The target, bacterial tRNA pseudouridine synthase B: MYAIITSMAFEGILTINKPANITSYDVIRAIKKIIGKQKIGHAGTLDPFATGVLIVAIGKKYTKQLSTYQNMTKTYRFCIQLGIETTTLDPEGDIVDETPLLEPLTDETINSVLASFLGKTQQIPPIFSAKKINGQRAYKLARQGKGIEPKETTITIHDISLLAYHSKTNEIECRVICEKGTYIRSLSRDIAKALKTVGFTKTLIREAVGEHTLDKAISLESLQTILTTA

The starting binder, a nanobody: EVQLVESGGGLVQPGGSLRLSCAASGRSLDAYAMGWFRQAPGKGRELVASIDAIDDDTYYPDSVEGRFTISRDNAKRMVYLQMNSLRAEDTAVYYCAASEEYDIRLQVDYWGQGTQVTVSS

Backbone model:
């Protein structure tokens, strides 16, 4: 019987916990080293500084389903550094504005501002990406003169809450539930502006894509075992 | 980020062929899914060809499959659309587009300025 054994490569949807400081593409490359020649894709790219749920599909049947996952509601936990704005609106950019808070905020003020973002609104996406290519990144000031202008996009926020305010470091931790196309980097900037200061996203964790939650996600370290012993 | 500039549009007779080019600047093209969209007057933009970021797998809607071919040359930072057997209904502004997602059908992040293609007898 073993003379005719068809190798059954894994096919399916994986919920991956992307670690910080690698690209979503680096996750795909790690999986490709294990599975070889199979169709593979992901939905909902995460910036390199971000962590959390990344949906990966292996097999043509499953990559055709990725639009469904892209359309799912997302849950993020993020930390806004107030008082400083960077070019990329994340930790990798250069400082471009400093507007100190003169007095500590109250939870009431923060919650009032957060509530103002509920529902449908317009958002200007970040102009610069923190995405790394070949380990290199060159960031310049705004590229407005090159004929590409950022456009407002409609975003939908279903829920947003304050998790903690750290007045000593001027940081607010938030959780948000939102539809696709929401840029947390822009949201952090817009929240900071509504609080009469500037800010950027210091940390970002995608806790869920629909029902695919971080507690069900698998690590890069466990991929070899999972993909080869099934 | 990437900047996209289309060229190669023009007037062509029905049944003719045209090759559109898209020059990319900024980051390497192999980091992006790429696509061509078109927009006829009074209509929305529709995808006519895509090539994914991972395996260069291509997609075409039924209206152009067999007639249009997308390709790219990452060394030259170029994306191409070969259009054959052109019809009057193919008349539109054609846009090169790029996505940071694996497949441009999921999301478009960057648009070119467009090039006009006119198919008329």
């Amino acid at each position: 019987m073993y003379a005719i054994i068809t190798s059954m490569a894994f096919e399916g949807i994986l919920t991956i916990n992307k670690p910080a400081n690698i690209t979503s593409y680096d996750v795909i490359r790690a999986i490709k080293k294990i599975i070889g020649k199979q169709k593979i894709g992901h939905a909902g790219t995460l910036d390199p500084f971000a962590t959390g749920v990344l949906i990966v599909a292996i097999g043509k049947k499953y990559t055709k389903q990725l639009s469904t996952y892209q359309n799912m509601t997302k849950t993020y936990r993020f930390c806004i550094q107030l008082g400083i704005e960077t070019t990329t609106l994340d930790p990798e950019g250069d400082i471009v504005d400093e507007t100190p808070l003169l007095e500590p905020l109250t939870d009431e003020t923060i919650n009032s501002v957060l509530a103002s973002f509920l529902g449908k609104t317009q958002q200007i996406p970040p102009i610069f990406s923190a995405k790394k290519i070949n380990g290199q990144r060159a960031y310049k000031l705004a590229r407005q003169g090159k004929g590409i202008e950022p456009k407002e996009t409609t975003i939908t926020i279903h829920d947003i809450s304050l998790l903690a305010y750290h007045s000593k470091t001027n940081e607010i931790e938030c959780r948000v539930i939102c539809e696709k196309g929401t840029y947390i980097r822009s949201l952090s900037r817009d929240i900071a502006k509504a609080l009469k200061t500037v800010g950027f996203t210091k940390t970002l964790i995608r806790e869920a894509v629909g029902e695919h939650t971080l507690d069900k996600a698998i690590s890069l370290e466990s991929l070899q075992t999972i993909l080869t012993t099934a | 980020e990437v900047q996209l500039v289309e060229s190669g549009g023009g007037l062509v007779q029905p049944g003719g062929s045209l090759r559109l080019s898209c020059a990319a600047s900024g980051r390497s093209l192999d980091a992006y899914a790429m696509g061509w969209f078109r927009q006829a007057p009074g209509k929305g933009r529709e995808l006519v060809a895509s090539i994914d970021a991972i395996d260069d797998d291509t997609y075409y809607p039924d209206s152009v499959e067999g007639r249009f071919t997308i390709s790219r040359d990452n060394a030259k930072r170029m994306v191409y659309l070969q259009m054959n057997s052109l019809r009057a209904e193919d008349t539109a502004v054609y846009y090169c587009a790029a996505s940071e997602e694996y497949d441009i059908r999921l999301q478009v992040d960057y648009w070119g300025q467009g090039t006009q293609v006119t198919v008329s007898s």

The site on the target includes a helical patch (Tyr25, Ile28, Lys32), a stretch from Lys39 to Asp47, and another helical patch (Leu66, Ser67, Gln70). Every structure and binding outcome here is computed, not measured. Both chains are numbered sequentially, without antibody numbering. Mutations are made in the template, the best binder so far.

What follows from changing alanine 53 to leucine and leucine 106 to isoleucine? Ala53, in CDR2, rests against target Tyr25, and Leu106, in CDR3, against target Leu66 and Ser67.

Prediction: The pair is predicted to be deleterious, and the binder cannot be placed reliably. Extra bulk at 53 or branching near the backbone at 106 may fit poorly.

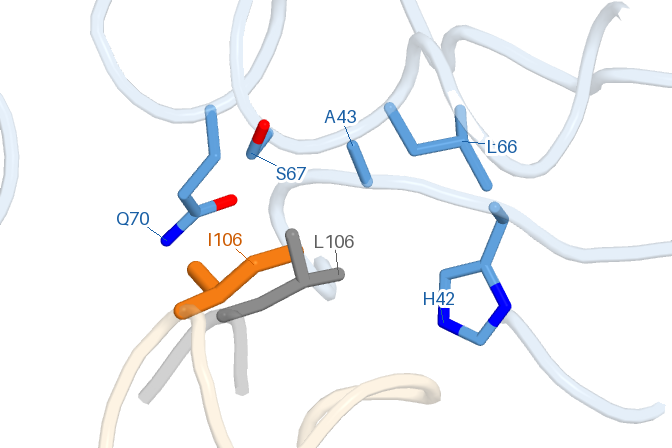
Leucine 106 to isoleucine, overlaid on the template's pose near target Leu66 and Ser67, with the old side chain gray, the new one orange and target residues blue. These views use one predicted model apiece and draw its polar contacts as dashes; some don't hold up in repeat predictions, and the text doesn't count them.

What about aspartate 57 to glycine? This CDR2 residue forms a salt bridge with target Lys39.

Prediction: The design is expected to be a weaker binder, with no dependable pose. Glycine removes the charge and may loosen the loop.

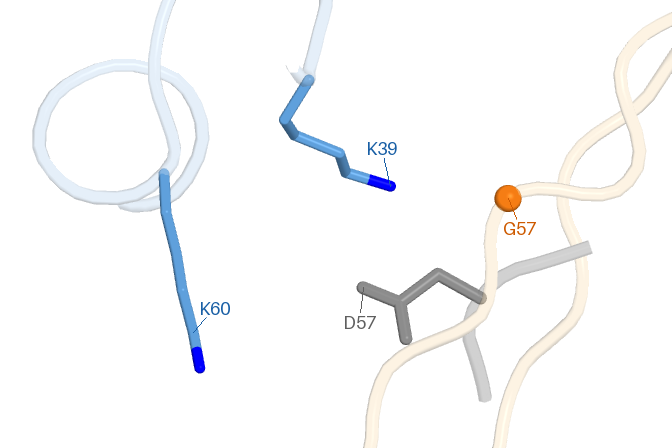
Aspartate 57 to glycine, with target Lys39 and Lys60.

How does aspartate 57 to asparagine fare at the same salt bridge?

Prediction: It is predicted to destabilize the complex severely, again leaving the pose uncertain. Asparagine keeps roughly the same shape, so the two designs together suggest that the negative charge matters.

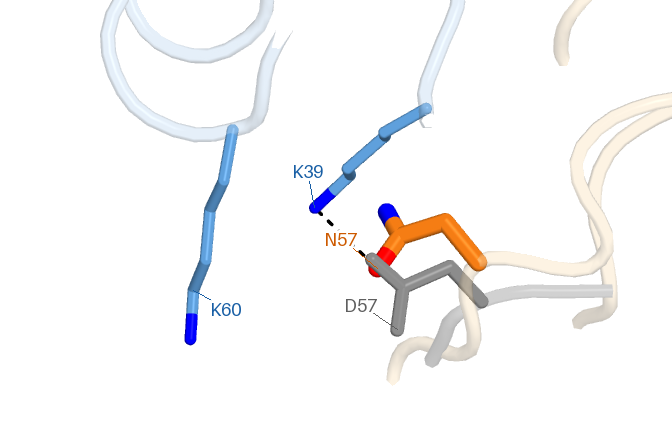
Aspartate 57 to asparagine, with target Lys39 and Lys60.

What does glutamate 100 to histidine do? Glu100, in CDR3, makes a backbone hydrogen bond to target Thr45.

Prediction: This design is predicted to bind more tightly and becomes the template. His100 keeps that bond, adds a backbone bond to target Tyr25 and lies against target Phe128, while binder Glu101 gains a hydrogen bond to target Gln70. Ring packing and the removal of an acid near target Asp47 may both help.

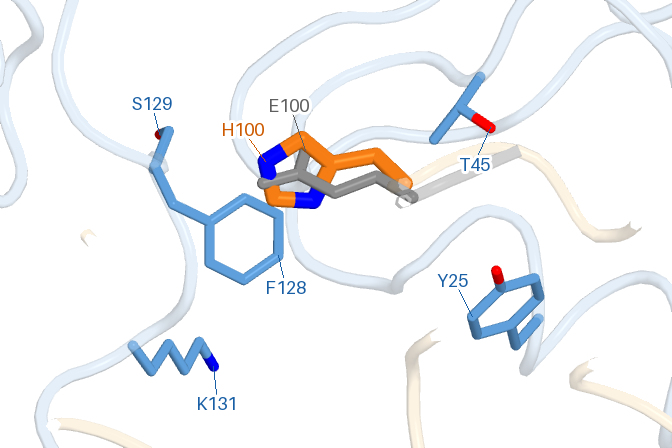
Glutamate 100 to histidine, with target Tyr25, Thr45 and Phe128.

Suppose we combine aspartate 55 to glutamate with leucine 106 to alanine? Asp55, in CDR2, pairs with target Lys32, and Leu106 covers target Leu66 and Ser67.

Prediction: A much weaker binder is expected, and no clear pose emerges. Alanine gives up hydrophobic surface and the longer acid may be misaligned, but their effects cannot be separated.

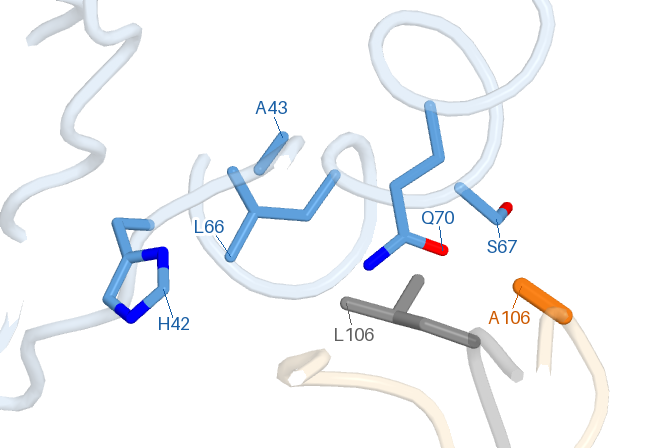
Leucine 106 to alanine, with target Leu66, Ser67 and Gln70.

What happens with glutamate 101 to threonine and leucine 106 to isoleucine? Glu101 hydrogen-bonds to the target backbone at Gly44 and Thr45, and to the Thr45 and Gln70 side chains. Leu106 still meets target Leu66 and Ser67.

Prediction: The combination is predicted to be strongly deleterious, without a trustworthy pose. Threonine is probably too short to reproduce those bonds, though isoleucine may share the blame.

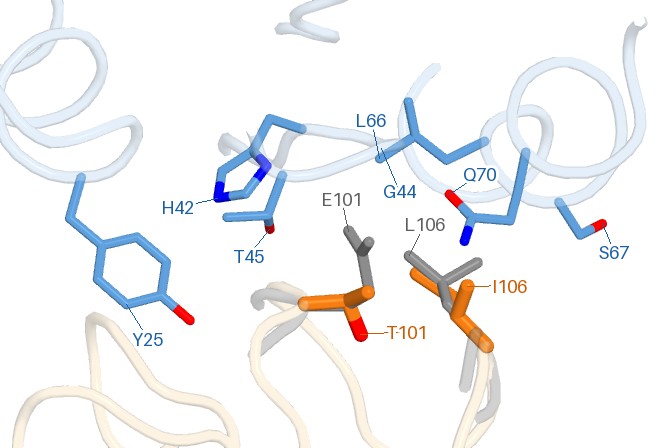
Glutamate 101 to threonine and leucine 106 to isoleucine, overlaid on the template's pose near target Gly44, Thr45 and Leu66.

How do tyrosine 32 to histidine and histidine 100 to arginine act together? Binder Tyr32, in CDR1, only grazes target Tyr25 and Phe128. His100 touches Phe128 and bonds through its backbone to target Tyr25 and Thr45.

Prediction: They are predicted to stabilize the complex, and both enter the template. Arg100 keeps the backbone bonds and forms a salt bridge with target Asp47, while His32 makes no consistent contact. Binder Leu106 now also reaches target Gln70. The bridge plausibly outweighs repulsion from nearby target Arg185, but either mutation could contribute.

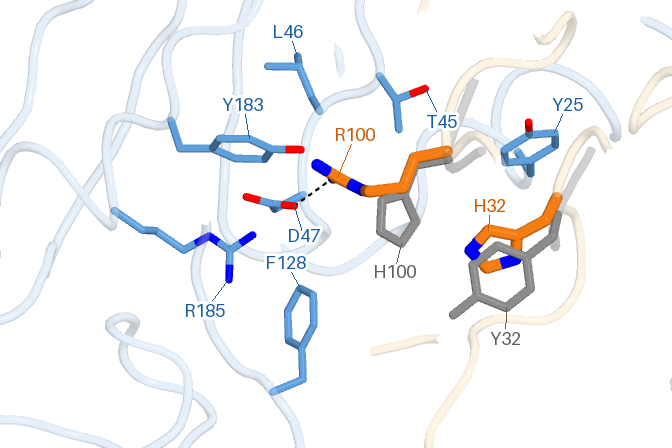
Histidine 100 to arginine and tyrosine 32 to histidine, with target Tyr25, Asp47 and Arg185.

What comes of aspartate 30 to lysine with isoleucine 54 to tryptophan? Asp30, in CDR1, has no regular partner. Ile54, in CDR2, nestles among target Tyr25, Ile28, Lys32 and Ile40.

Prediction: The design is predicted to bind more weakly. Lys30 finds no partner either, and Trp54 trades target Lys32 and Ile40 for His42. Binder Asp55 switches from target Lys32 to Lys39, and binder Glu101 loses its Thr45 packing and Gln70 bond. The ring may sit awkwardly, or added positive charge may suit this basic surface poorly.

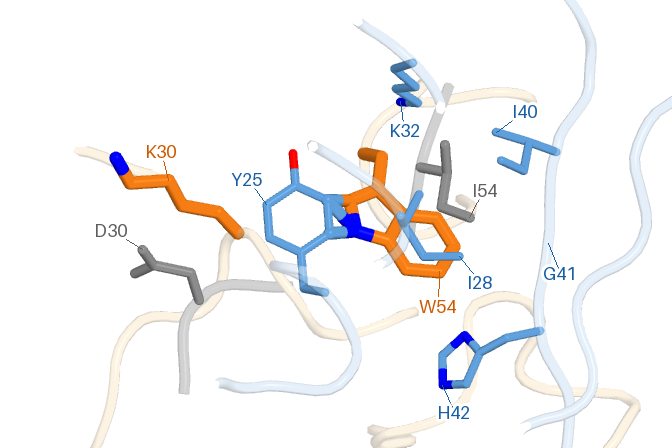
Isoleucine 54 to tryptophan and aspartate 30 to lysine, with target Tyr25, Ile28, Lys32 and His42.

What is the effect of arginine 100 to glutamate, at the salt bridge with target Asp47?

Prediction: The reversal is predicted to be deleterious. The backbone bonds survive, but the bridge goes, as does packing of binder Glu101 on target Thr45 and binder Leu106 on target Gln70. This single mutation suggests that Asp47 matters more here than Arg185.

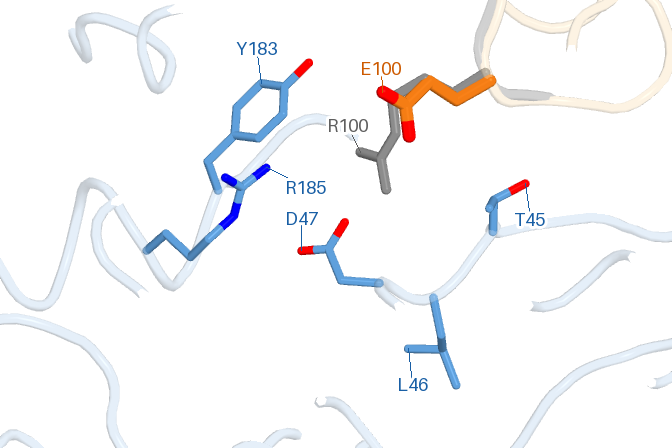
Arginine 100 to glutamate, with target Thr45, Asp47 and Arg185.

What about alanine 31 to serine with tyrosine 102 to valine? Ala31, in CDR1, touches target Tyr25. Tyr102, in CDR3, lies across target Gly41, His42 and Leu66, and its backbone bonds to Tyr25.

Prediction: Far weaker binding is expected, with the binder's position unresolved. Valine probably cannot fill the ring's space, and serine may also disturb a nonpolar contact.

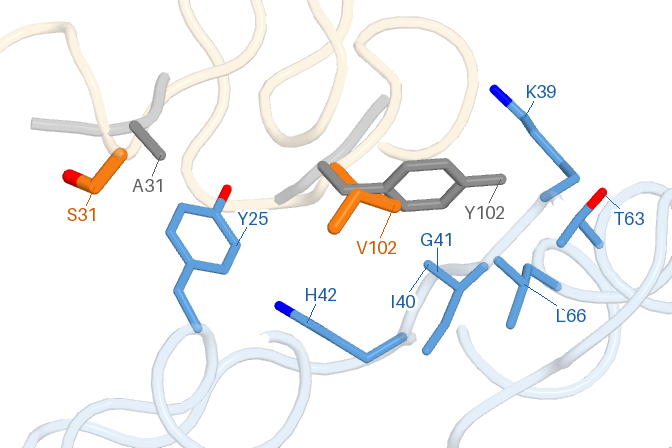
Tyrosine 102 to valine and alanine 31 to serine, with target Tyr25, Gly41, His42 and Leu66.

Where do aspartate 52 to asparagine and aspartate 109 to phenylalanine lead? Asp52, in CDR2, bridges to target Lys39. Asp109, in CDR3, hydrogen-bonds to target Tyr183.

Prediction: They are predicted to destabilize the complex. Asn52 has no lasting contact, Phe109 merely brushes Tyr183, and binder Asp55 moves from target Lys32 to Lys39. Two polar interactions may have been surrendered for too little packing.

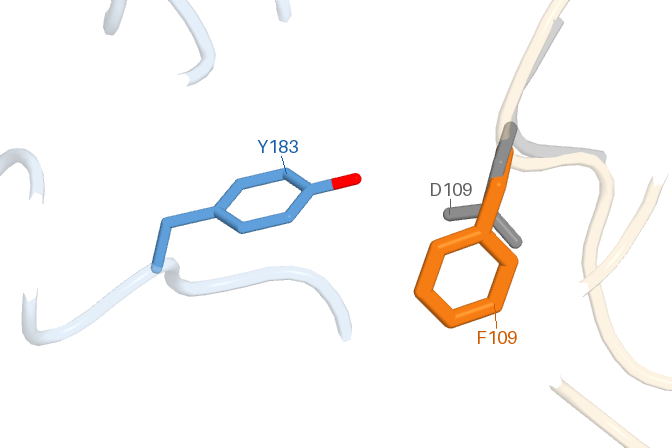
Aspartate 109 to phenylalanine, with target Tyr183.

What results from arginine 100 to asparagine and glutamate 101 to asparagine? Arg100 pairs with target Asp47, while Glu101 bonds to target Gly44, Thr45 and Gln70.

Prediction: The design is predicted to bind much more weakly and has no convincing pose. Two short, neutral side chains probably lack the reach and charge to hold this target loop.

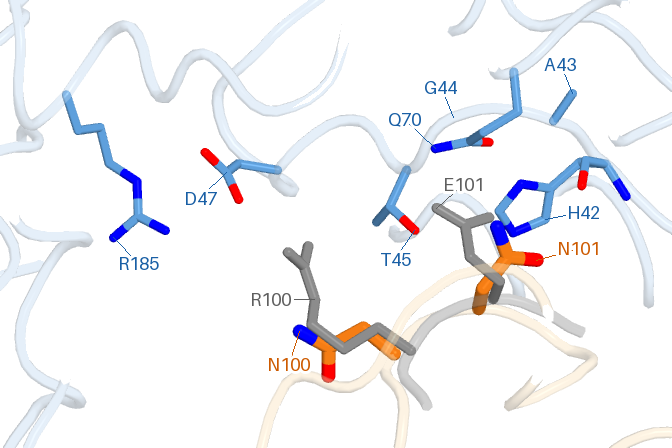
Glutamate 101 and arginine 100 to asparagine, with target Gly44, Thr45 and Asp47.

How does the binder respond to arginine 100 to glycine and leucine 106 to phenylalanine? Arg100 engages target Tyr25, Thr45 and Asp47, and Leu106 sits on target Leu66, Ser67 and Gln70.

Prediction: It is expected to be a weaker binder. Gly100 retains only the Thr45 bond, and Phe106 keeps leucine's partners. Binder Glu101 and Gln107 lose their bonds to target Gln70. New polar contacts to target Lys39, Lys131 and Tyr183 apparently do not make up for these losses.

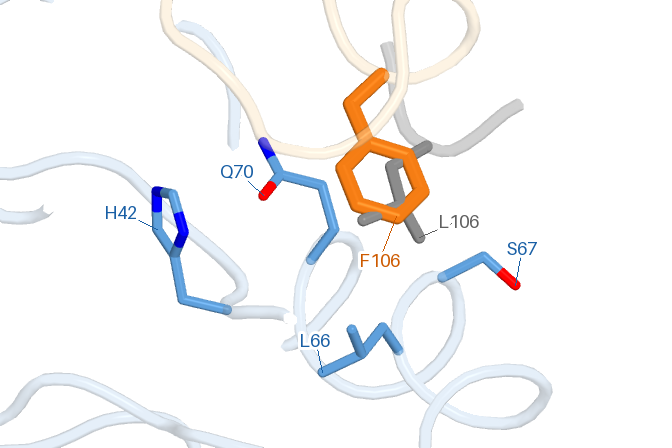
Leucine 106 to phenylalanine, with target Leu66, Ser67 and Gln70.

What if aspartate 52 to asparagine is paired with isoleucine 54 to tryptophan? Asp52 bridges to target Lys39, and Ile54 contacts target Tyr25, Ile28, Lys32 and Ile40.

Prediction: This pair is predicted to be beneficial and is kept. Trp54 now spreads along target Tyr25, Ile28, Arg29 and Lys32, and Asn52 makes no consistent contact. Binder Asp55 again switches to target Lys39, Arg100 gains packing on target Thr45, and Glu101 loses its Gln70 bond. The ring's placement may explain the gain, but both mutations appeared in less favorable designs, so neither earns the credit alone.

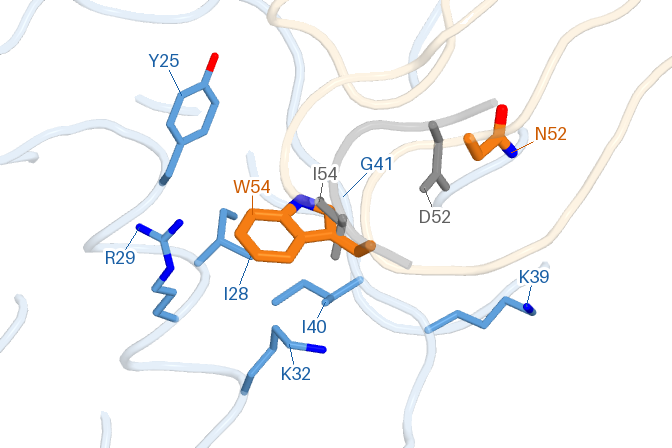
Isoleucine 54 to tryptophan and aspartate 52 to asparagine, with target Tyr25, Ile28, Arg29, Lys32 and Lys39.

That design is the best overall: EVQLVESGGGLVQPGGSLRLSCAASGRSLDAHAMGWFRQAPGKGRELVASINAWDDDTYYPDSVEGRFTISRDNAKRMVYLQMNSLRAEDTAVYYCAASREYDIRLQVDYWGQGTQVTVSS

It carries His32, Asn52, Trp54 and Arg100, with His32 now hydrogen-bonding to target Tyr25. It is predicted to bind much more tightly than the starting nanobody, although confidence in the interface is only moderate.

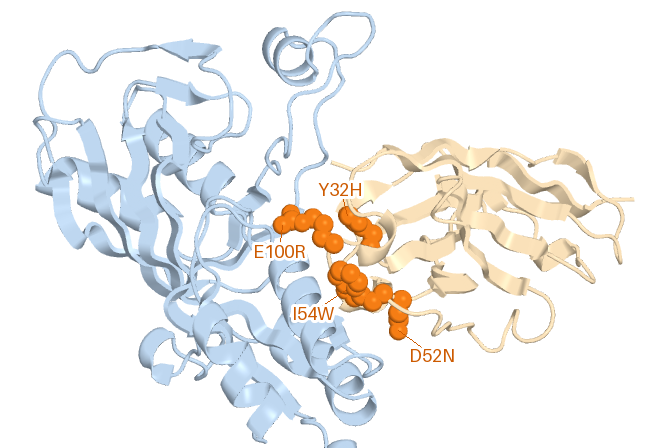
The whole final complex, with the target pale blue, the binder pale orange and side chains that differ from the start as orange spheres.

For this target, the predictions favor an acid at binder position 57 facing target Lys39, and arginine at 100 reaching target Asp47. Less directly, since the evidence comes from paired mutations, they favor glutamate at 101 against the target's Gly44–Thr45 backbone, an aromatic ring at 102 beside His42, and leucine at 106 over Leu66. The target's Tyr25 helix suits a hydrophobic side chain at binder position 54, with tryptophan favored when accompanied by Asn52. The changes to avoid are neutralizing 57, putting an acid at 100 and, more tentatively, shortening the side chains at 100, 101, 102 or 106.